# Designing a minibinder against aspartate ammonia-lyase

The target is bacterial aspartate ammonia-lyase.

Target sequence: MNLDKTQIGLAGEYYVLAQLTARGYIATLTLGNTKGIDILVTNQEINKFFKVEVKTTTNPHKIEKLFSDKPAFHWTMSKKHEDIKDSNLIYCFVLIENAGIMPKFYLVPSLAVAEYVKWQHEHWISTRPGVMKETSMRKFRIEMDDPNNYLDNWEIFK

Starting binder: SREKGKKILVKMLDGGADPDQIYDMALKVAKRSPKQGKIYVKVYDHYYDNEHLTASQVIETVGKAYPKAISALLKLIAALQ

A model of the two together, with the target as the first chain:
Amino acid sequence: MNLDKTQIGLAGEYYVLAQLTARGYIATLTLGNTKGIDILVTNQEINKFFKVEVKTTTNPHKIEKLFSDKPAFHWTMSKKHEDIKDSNLIYCFVLIENAGIMPKFYLVPSLAVAEYVKWQHEHWISTRPGVMKETSMRKFRIEMDDPNNYLDNWEIFK
Amino acid sequence: SREKGKKILVKMLDGGADPDQIYDMALKVAKRSPKQGKIYVKVYDHYYDNEHLTASQVIETVGKAYPKAISALLKLIAALQ
Repeated sequence: MNLDKTQIGLAGEYYVLAQLTARGYIATLTLGNTKGIDILVTNQEINKFFKVEVKTTTNPHKIEKLFSDKPAFHWTMSKKHEDIKDSNLIYCFVLIENAGIMPKFYLVPSLAVAEYVKWQHEHWISTRPGVMKETSMRKFRIEMDDPNNYLDNWEIFK
Repeated sequence: SREKGKKILVKMLDGGADPDQIYDMALKVAKRSPKQGKIYVKVYDHYYDNEHLTASQVIETVGKAYPKAISALLKLIAALQ
């Protein structure tokens, strides 16, 4: 797939919006430049609002031995995500493997993302000299066997 | 060439290169030029801090601030392949 990053991001947002709408939620895309929130979601049955940040990749799984012996999908994150722990914020990690195939959707609470993002950087830097110790570079990884059952975890909105 | 270096850097950024791949390149670049090593790290940090920018937009933004340094970095990256 040869889409650029902007097209990939838009496609992911549209897919997630469609998934939420098809499941009966009131879901609205935010205007551009809204930090860390791509979709606002209302579950009217419980009078609860959610914020959704969509992270989309087309990159294949790989094995990164420092982090796991298993193949994992991976998404680009930033240092700021270590500090975002909001019970109403849900990340939707989207994997688009082929334009003709429905993407995979992983729904993850922001606390779990923050804990992982912090751990992965601390773990990596513990084994490396300090040439990049202050980098903003972070990743979120989900092993292909999905041990935390994030795949299609749409129940997180109930 | 500058264009070859840009393609390599864009592929690493948008392709989600491993932290060790990024670190190894940073060491190679910094060994040849500490200044270029600093620019390399700045490009990556700007990319990761600005989730709505493409790799090309990040390179352009850093290039506006450091036009000679970004050009030299891209040529060096191409040469290291």

Nothing here has been measured: every structure and every effect on binding is a model's prediction.

## 1. D18T

Binder loop residue D18 lies against the target's K62 and E64, forming a salt bridge with the first while sharing the negative charge of the second. True or false: the D18T candidate is predicted to outperform the starting binder.

Result: True, by a wide margin. T18 still touches both residues, so relief from repulsion by E64 probably outweighs the lost salt bridge. This candidate becomes the template, the best design so far, on which further substitutions are made.

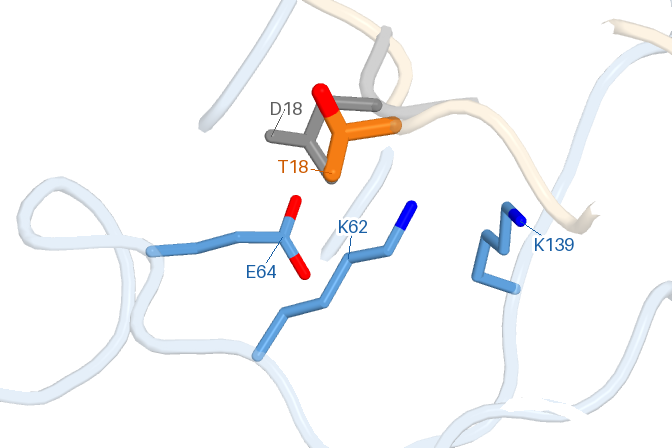
D18T beside target K62, E64 and K139, with the old side chain gray, the new one orange and target residues blue. These views use one predicted model apiece and draw its polar contacts as dashes; the text goes by what most predictions agree on, which may be fewer bonds.

## 2. Y47F

Y47, in the binder's third helix, rests against target K5. Could Y47F give the binder a tighter predicted hold?

Result: No, a far looser one. The model cannot place this candidate reliably. Phenylalanine lacks only the hydroxyl, which hydrogen-bonds to K5 in the starting design, so that group may help anchor the helix. Y47 stays.

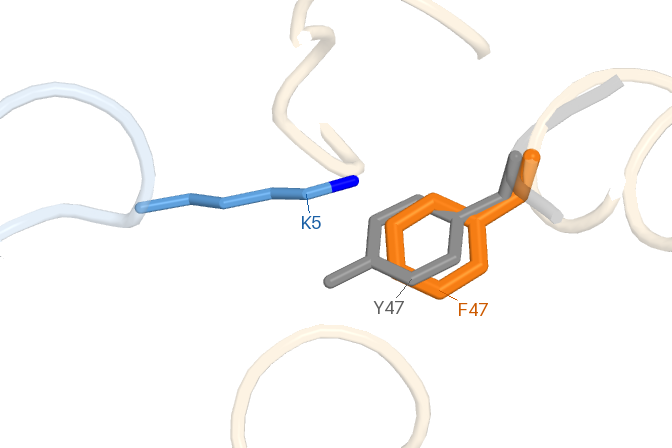
Y47F near target K5, with the candidate laid onto the template's pose.

## 3. D49G and L53F

Binder D49, in the third helix, hydrogen-bonds to target S78 and S136, while the backbone of loop residue L53 bonds to target K5. What is the predicted verdict on D49G with L53F?

Result: Strongly detrimental, and neither is kept. No dependable binding arrangement emerges. Glycine removes the hydrogen-bonding side chain and tends to loosen helices, but this pair cannot show which substitution does the harm.

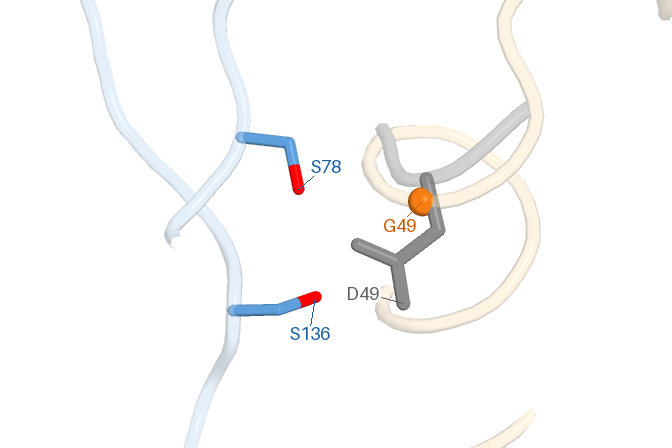
D49G near target S78 and S136, with the candidate overlaid on the template's pose.

## 4. D49E

D49E keeps the binder's negative charge but lengthens the side chain that bonds to target S78 and S136. True or false: this candidate is expected to bind better than the template.

Result: False, it is expected to do far worse. Its position on the target is uncertain. The two serines probably need the carboxylate at aspartate's shorter reach, and the template keeps D49.

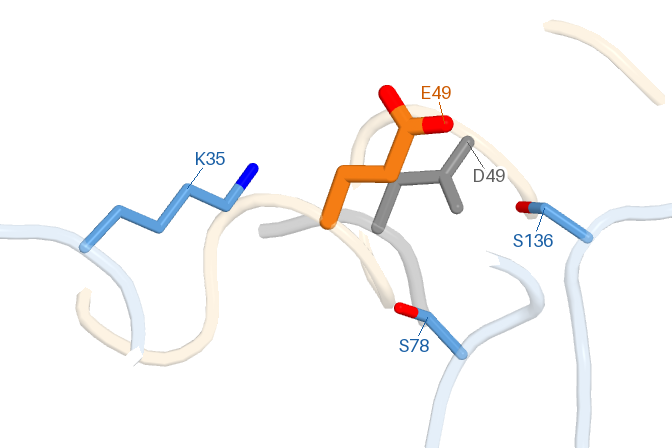
D49E with target K35, S78 and S136.

## 5. G16D

Binder loop residue G16 hydrogen-bonds through its backbone to target K62. Could G16D tighten the modelled hold?

Result: No, the modelled hold is much looser. D16 keeps that bond, adds a salt bridge to K62 and touches target N59, but binder A17 loses its backbone hydrogen bond to target K139. Glycine may allow a loop shape worth more than the added contacts, and it stays.

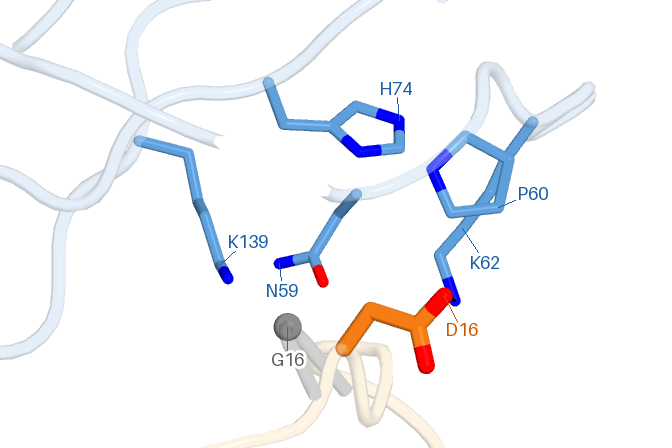
G16D among target N59, P60, K62, H74 and K139.

## 6. L53F

L53F now comes alone, placing an aromatic ring at the binder loop position whose backbone bonds to target K5. What is the computed verdict?

Result: Highly detrimental, so L53 remains. The model finds no convincing placement. A backbone contact does not explain why the side chain matters, though the ring may distort the loop. Because L53F is damaging by itself, candidate 3 says little about D49G.

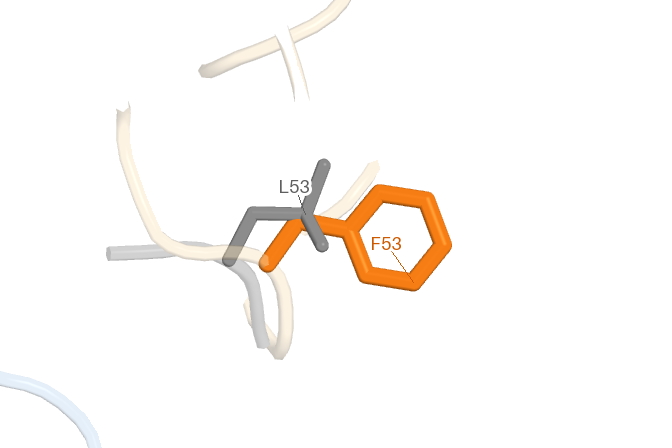
L53F, with no target residue close enough to be drawn.

## 7. H52F

Binder loop residue H52 only grazes target T6. True or false: the H52F candidate would beat the template in predicted binding.

Result: False, it would fall far behind, with no reliable fit to the target. So faint a contact does not account for the loss; histidine's polar ring may support the loop itself. H52 is retained.

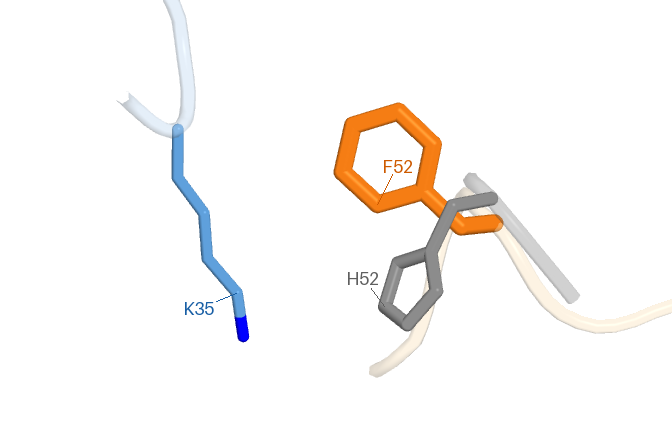
H52F with target K35.

## 8. L53Y

L53Y brings a ring bearing a hydroxyl to the binder position whose backbone bonds to target K5. Could it strengthen the predicted hold?

Result: No, the predicted hold is far weaker, and L53 stays. The complex is again poorly defined. Tyrosine and phenylalanine both fare badly, suggesting that this position tolerates aromatic bulk poorly, with or without a polar tip.

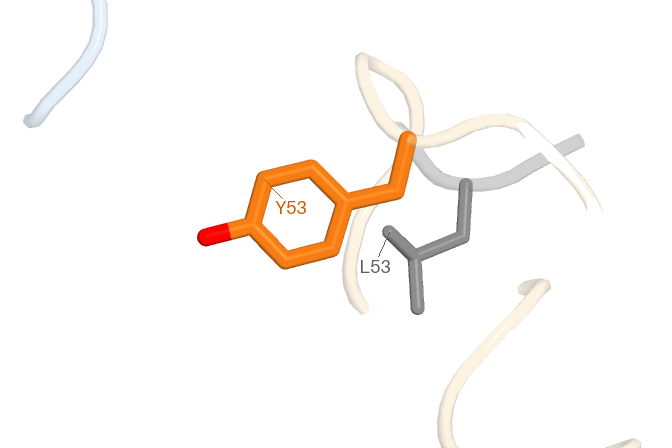
L53Y, with no target residue near enough to show.

## 9. G15Y and Y47W

G15, in the binder's first helix, lightly brushes target N59 and K62, and binder Y47 lies against target K5. What is the model's verdict on G15Y with Y47W?

Result: Strongly detrimental, and both are dropped. The binder shifts: Y15 meets target D4, and W47 touches K5 and bonds to it through its backbone. Other contacts appear, but binder G16 and A17 lose their backbone bonds to target K62 and K139. The added bulk probably unseats that loop, though neither substitution can be blamed alone.

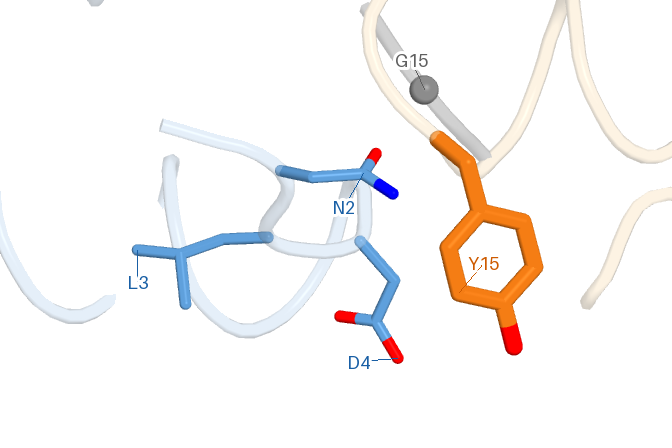
G15Y near target N2, L3 and D4, with the template laid onto the new pose.

## 10. T54S

Binder loop residue T54 makes only glancing contact with target K5 and T6. True or false: T54S, which removes a methyl group, is predicted to outperform the template.

Result: True, it is predicted to bind better and becomes the template, carrying D18T along. S54 touches the same residues just as lightly, so the contacts do not explain the gain. An unbranched side chain may let the loop settle more easily.

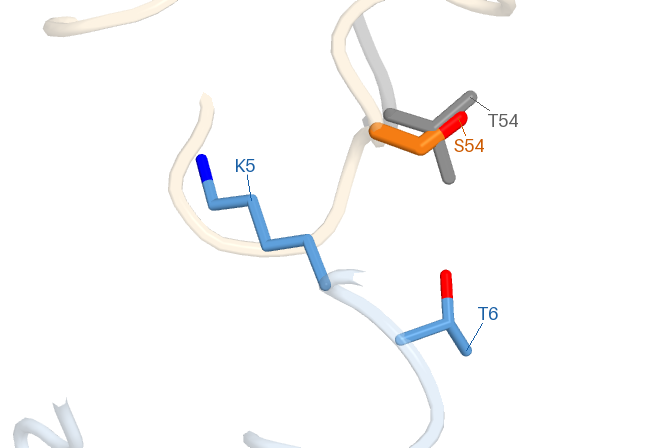
T54S beside target K5 and T6.

## 11. G15L and D49N

Binder G15 sits at the fringe of target N59 and K62, while binder D49 bonds to target S78 and S136. Could G15L with D49N give a tighter computed hold?

Result: No, a much looser one, leaving the template unchanged. No trustworthy placement is found. Leucine may crowd the end of the first helix, or a neutral amide may suit the serines less than a carboxylate; the two effects cannot be separated.

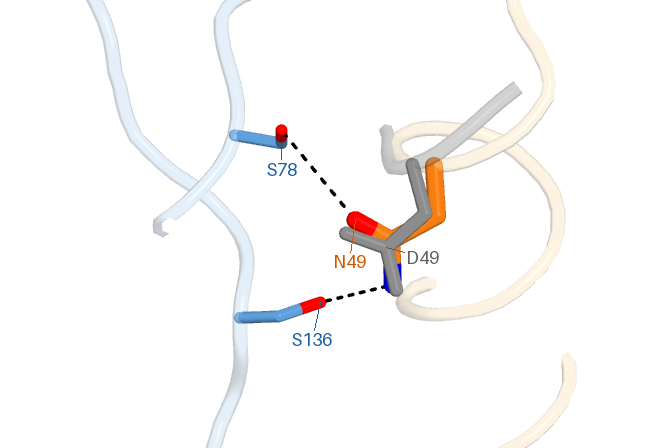
D49N with target S78 and S136.

## 12. D14Y and L53Q

The backbone of D14, in the binder's first helix, bonds to target N59, and that of binder L53 to target K5. What is the predicted verdict on D14Y with L53Q?

Result: Very detrimental, and neither is carried forward. The model settles on no clear complex. Every candidate replacing L53 has fared badly, which hints that leucine supports the loop, but D14Y could also be responsible here.

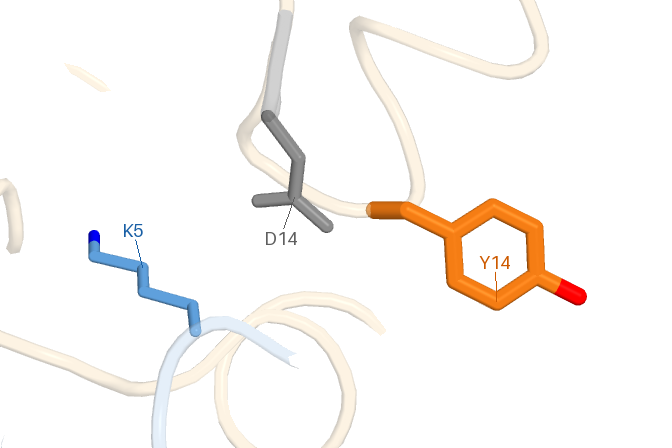
D14Y near target K5, with the candidate superimposed on the template's pose.

## 13. Y44I and E51D

Y44, in the binder's third helix, has no consistent target contact. Binder loop residue E51 forms a salt bridge with target K55 but lies near the target's acidic D38 and E53. True or false: Y44I with E51D is expected to bind better than the template.

Result: True, far better, and both enter the template. I44 nestles against target M132 and M137, while D51 keeps the salt bridge without the close like charges. Binder Y47 also regains its hydrogen bond to target K5. Better hydrophobic packing and reduced repulsion are both plausible causes, though neither substitution is tested alone.

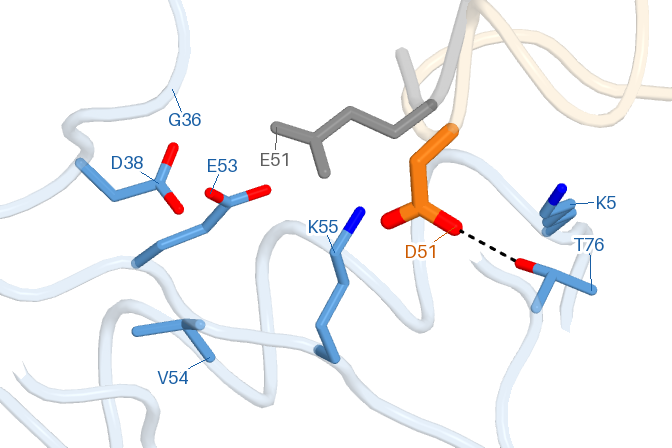
E51D among target residues including D38, E53 and K55.

## 14. P19A

P19, at the start of the binder's second helix, sits against target W124, M137 and K139. Could P19A tighten the predicted hold?

Result: No, the predicted hold stays similar, and P19 is kept. A19 touches only W124, suggesting that proline's other two contacts add little.

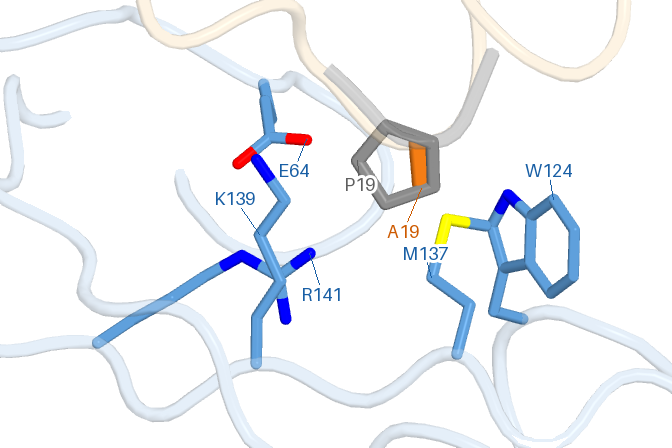
P19A with target E64, W124, M137, K139 and R141.

## 15. T18S and Q21E

Binder T18 leans on target E64, and Q21, in the binder's second helix, scarcely reaches target K62. What is the computed verdict on T18S with Q21E?

Result: Neutral, so the template stands. S18 only skims K62 and E64, while E21 gains a salt bridge with K62. Lost packing and added attraction may cancel, or both may be minor.

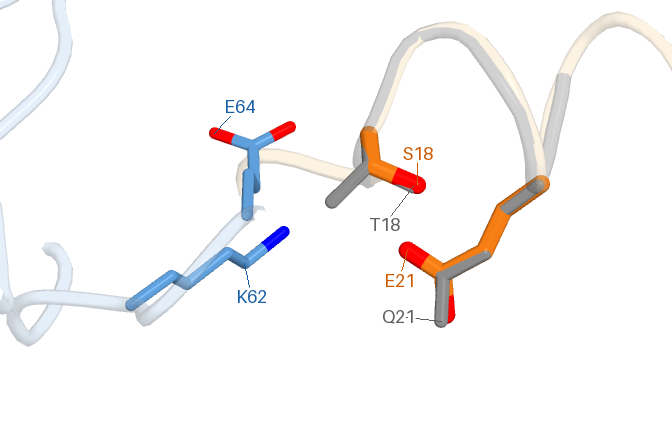
T18S and Q21E beside target K62 and E64.

## 16. D51Q

Binder D51 pairs its negative charge with target K55. True or false: the D51Q candidate would surpass the template in modelled binding.

Result: False, the two would roughly tie, and D51 stays. Q51 hydrogen-bonds to K55, touches target T76 and bonds through its backbone to target K5. Binder D45 also gains a backbone bond to target S136. These contacts seem to make up for the salt bridge.

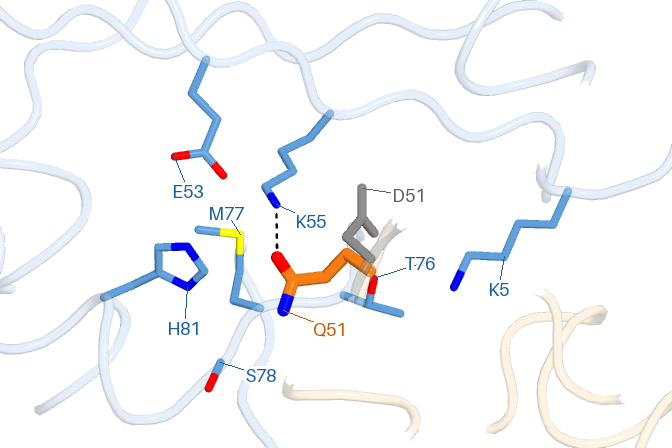
D51Q among target residues including K5, K55 and T76.

## 17. P19E

P19E puts an acid where the binder's proline meets target W124, M137 and K139. Could it give a tighter predicted hold?

Result: No, the predicted hold is about the same, and the template is unchanged. E19 keeps all three contacts and forms a salt bridge with target R141, while binder V41 gains contact with target M132. Repulsion from nearby target E64 may offset these gains.

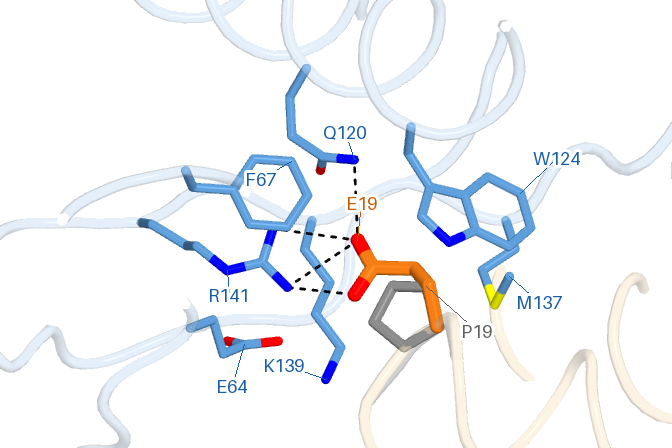
P19E among target residues including E64, W124, M137, K139 and R141.

## The best design

Candidate 13 is the best overall. It carries D18T, Y44I, E51D and T54S, and is predicted to bind far better than the starting design, with a confidently modelled interface.

Final sequence: SREKGKKILVKMLDGGATPDQIYDMALKVAKRSPKQGKIYVKVIDHYYDNDHLSASQVIETVGKAYPKAISALLKLIAALQ

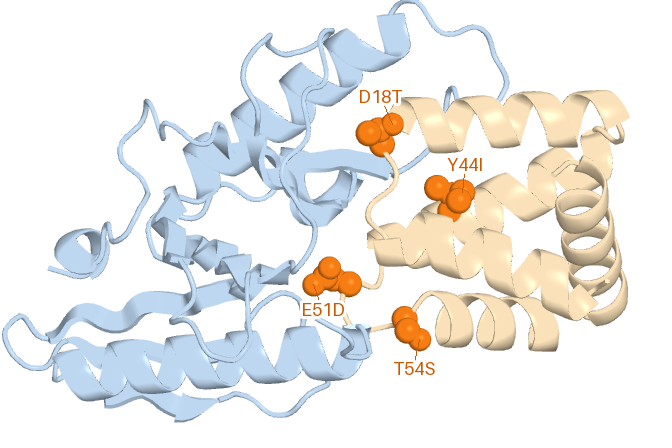
The final complex, with the target pale blue, the binder pale orange and side chains that differ from the start as orange spheres.

## What this target wants from a binder

The predictions favor nonpolar and aromatic side chains over target W124, V131, M132 and M137, supplied by binder I22, Y23, A26, L27, I44 and Y48. Short acids provide polar anchors: binder D20 pairs with target R128, D45 bonds to target T135 and S136, and D49 to target S78 and S136. Binder Y47 and the backbone of L53 hold target K5, while the backbones of binder G16 and A17 hold target K62 and K139.

Near the target's acidic residues, the predictions favor a small neutral side chain at binder position 18 and either aspartate or glutamine at 51. Serine is preferred to threonine at 54, and position 19 accepts proline, alanine or glutamate about equally.

In the binder, the predictions argue against removing the Y47 hydroxyl, lengthening D49, putting aspartate at 16, or placing phenylalanine at 52 or either phenylalanine or tyrosine at 53. Bulk at position 15 is also suspect, although it appears only alongside other substitutions.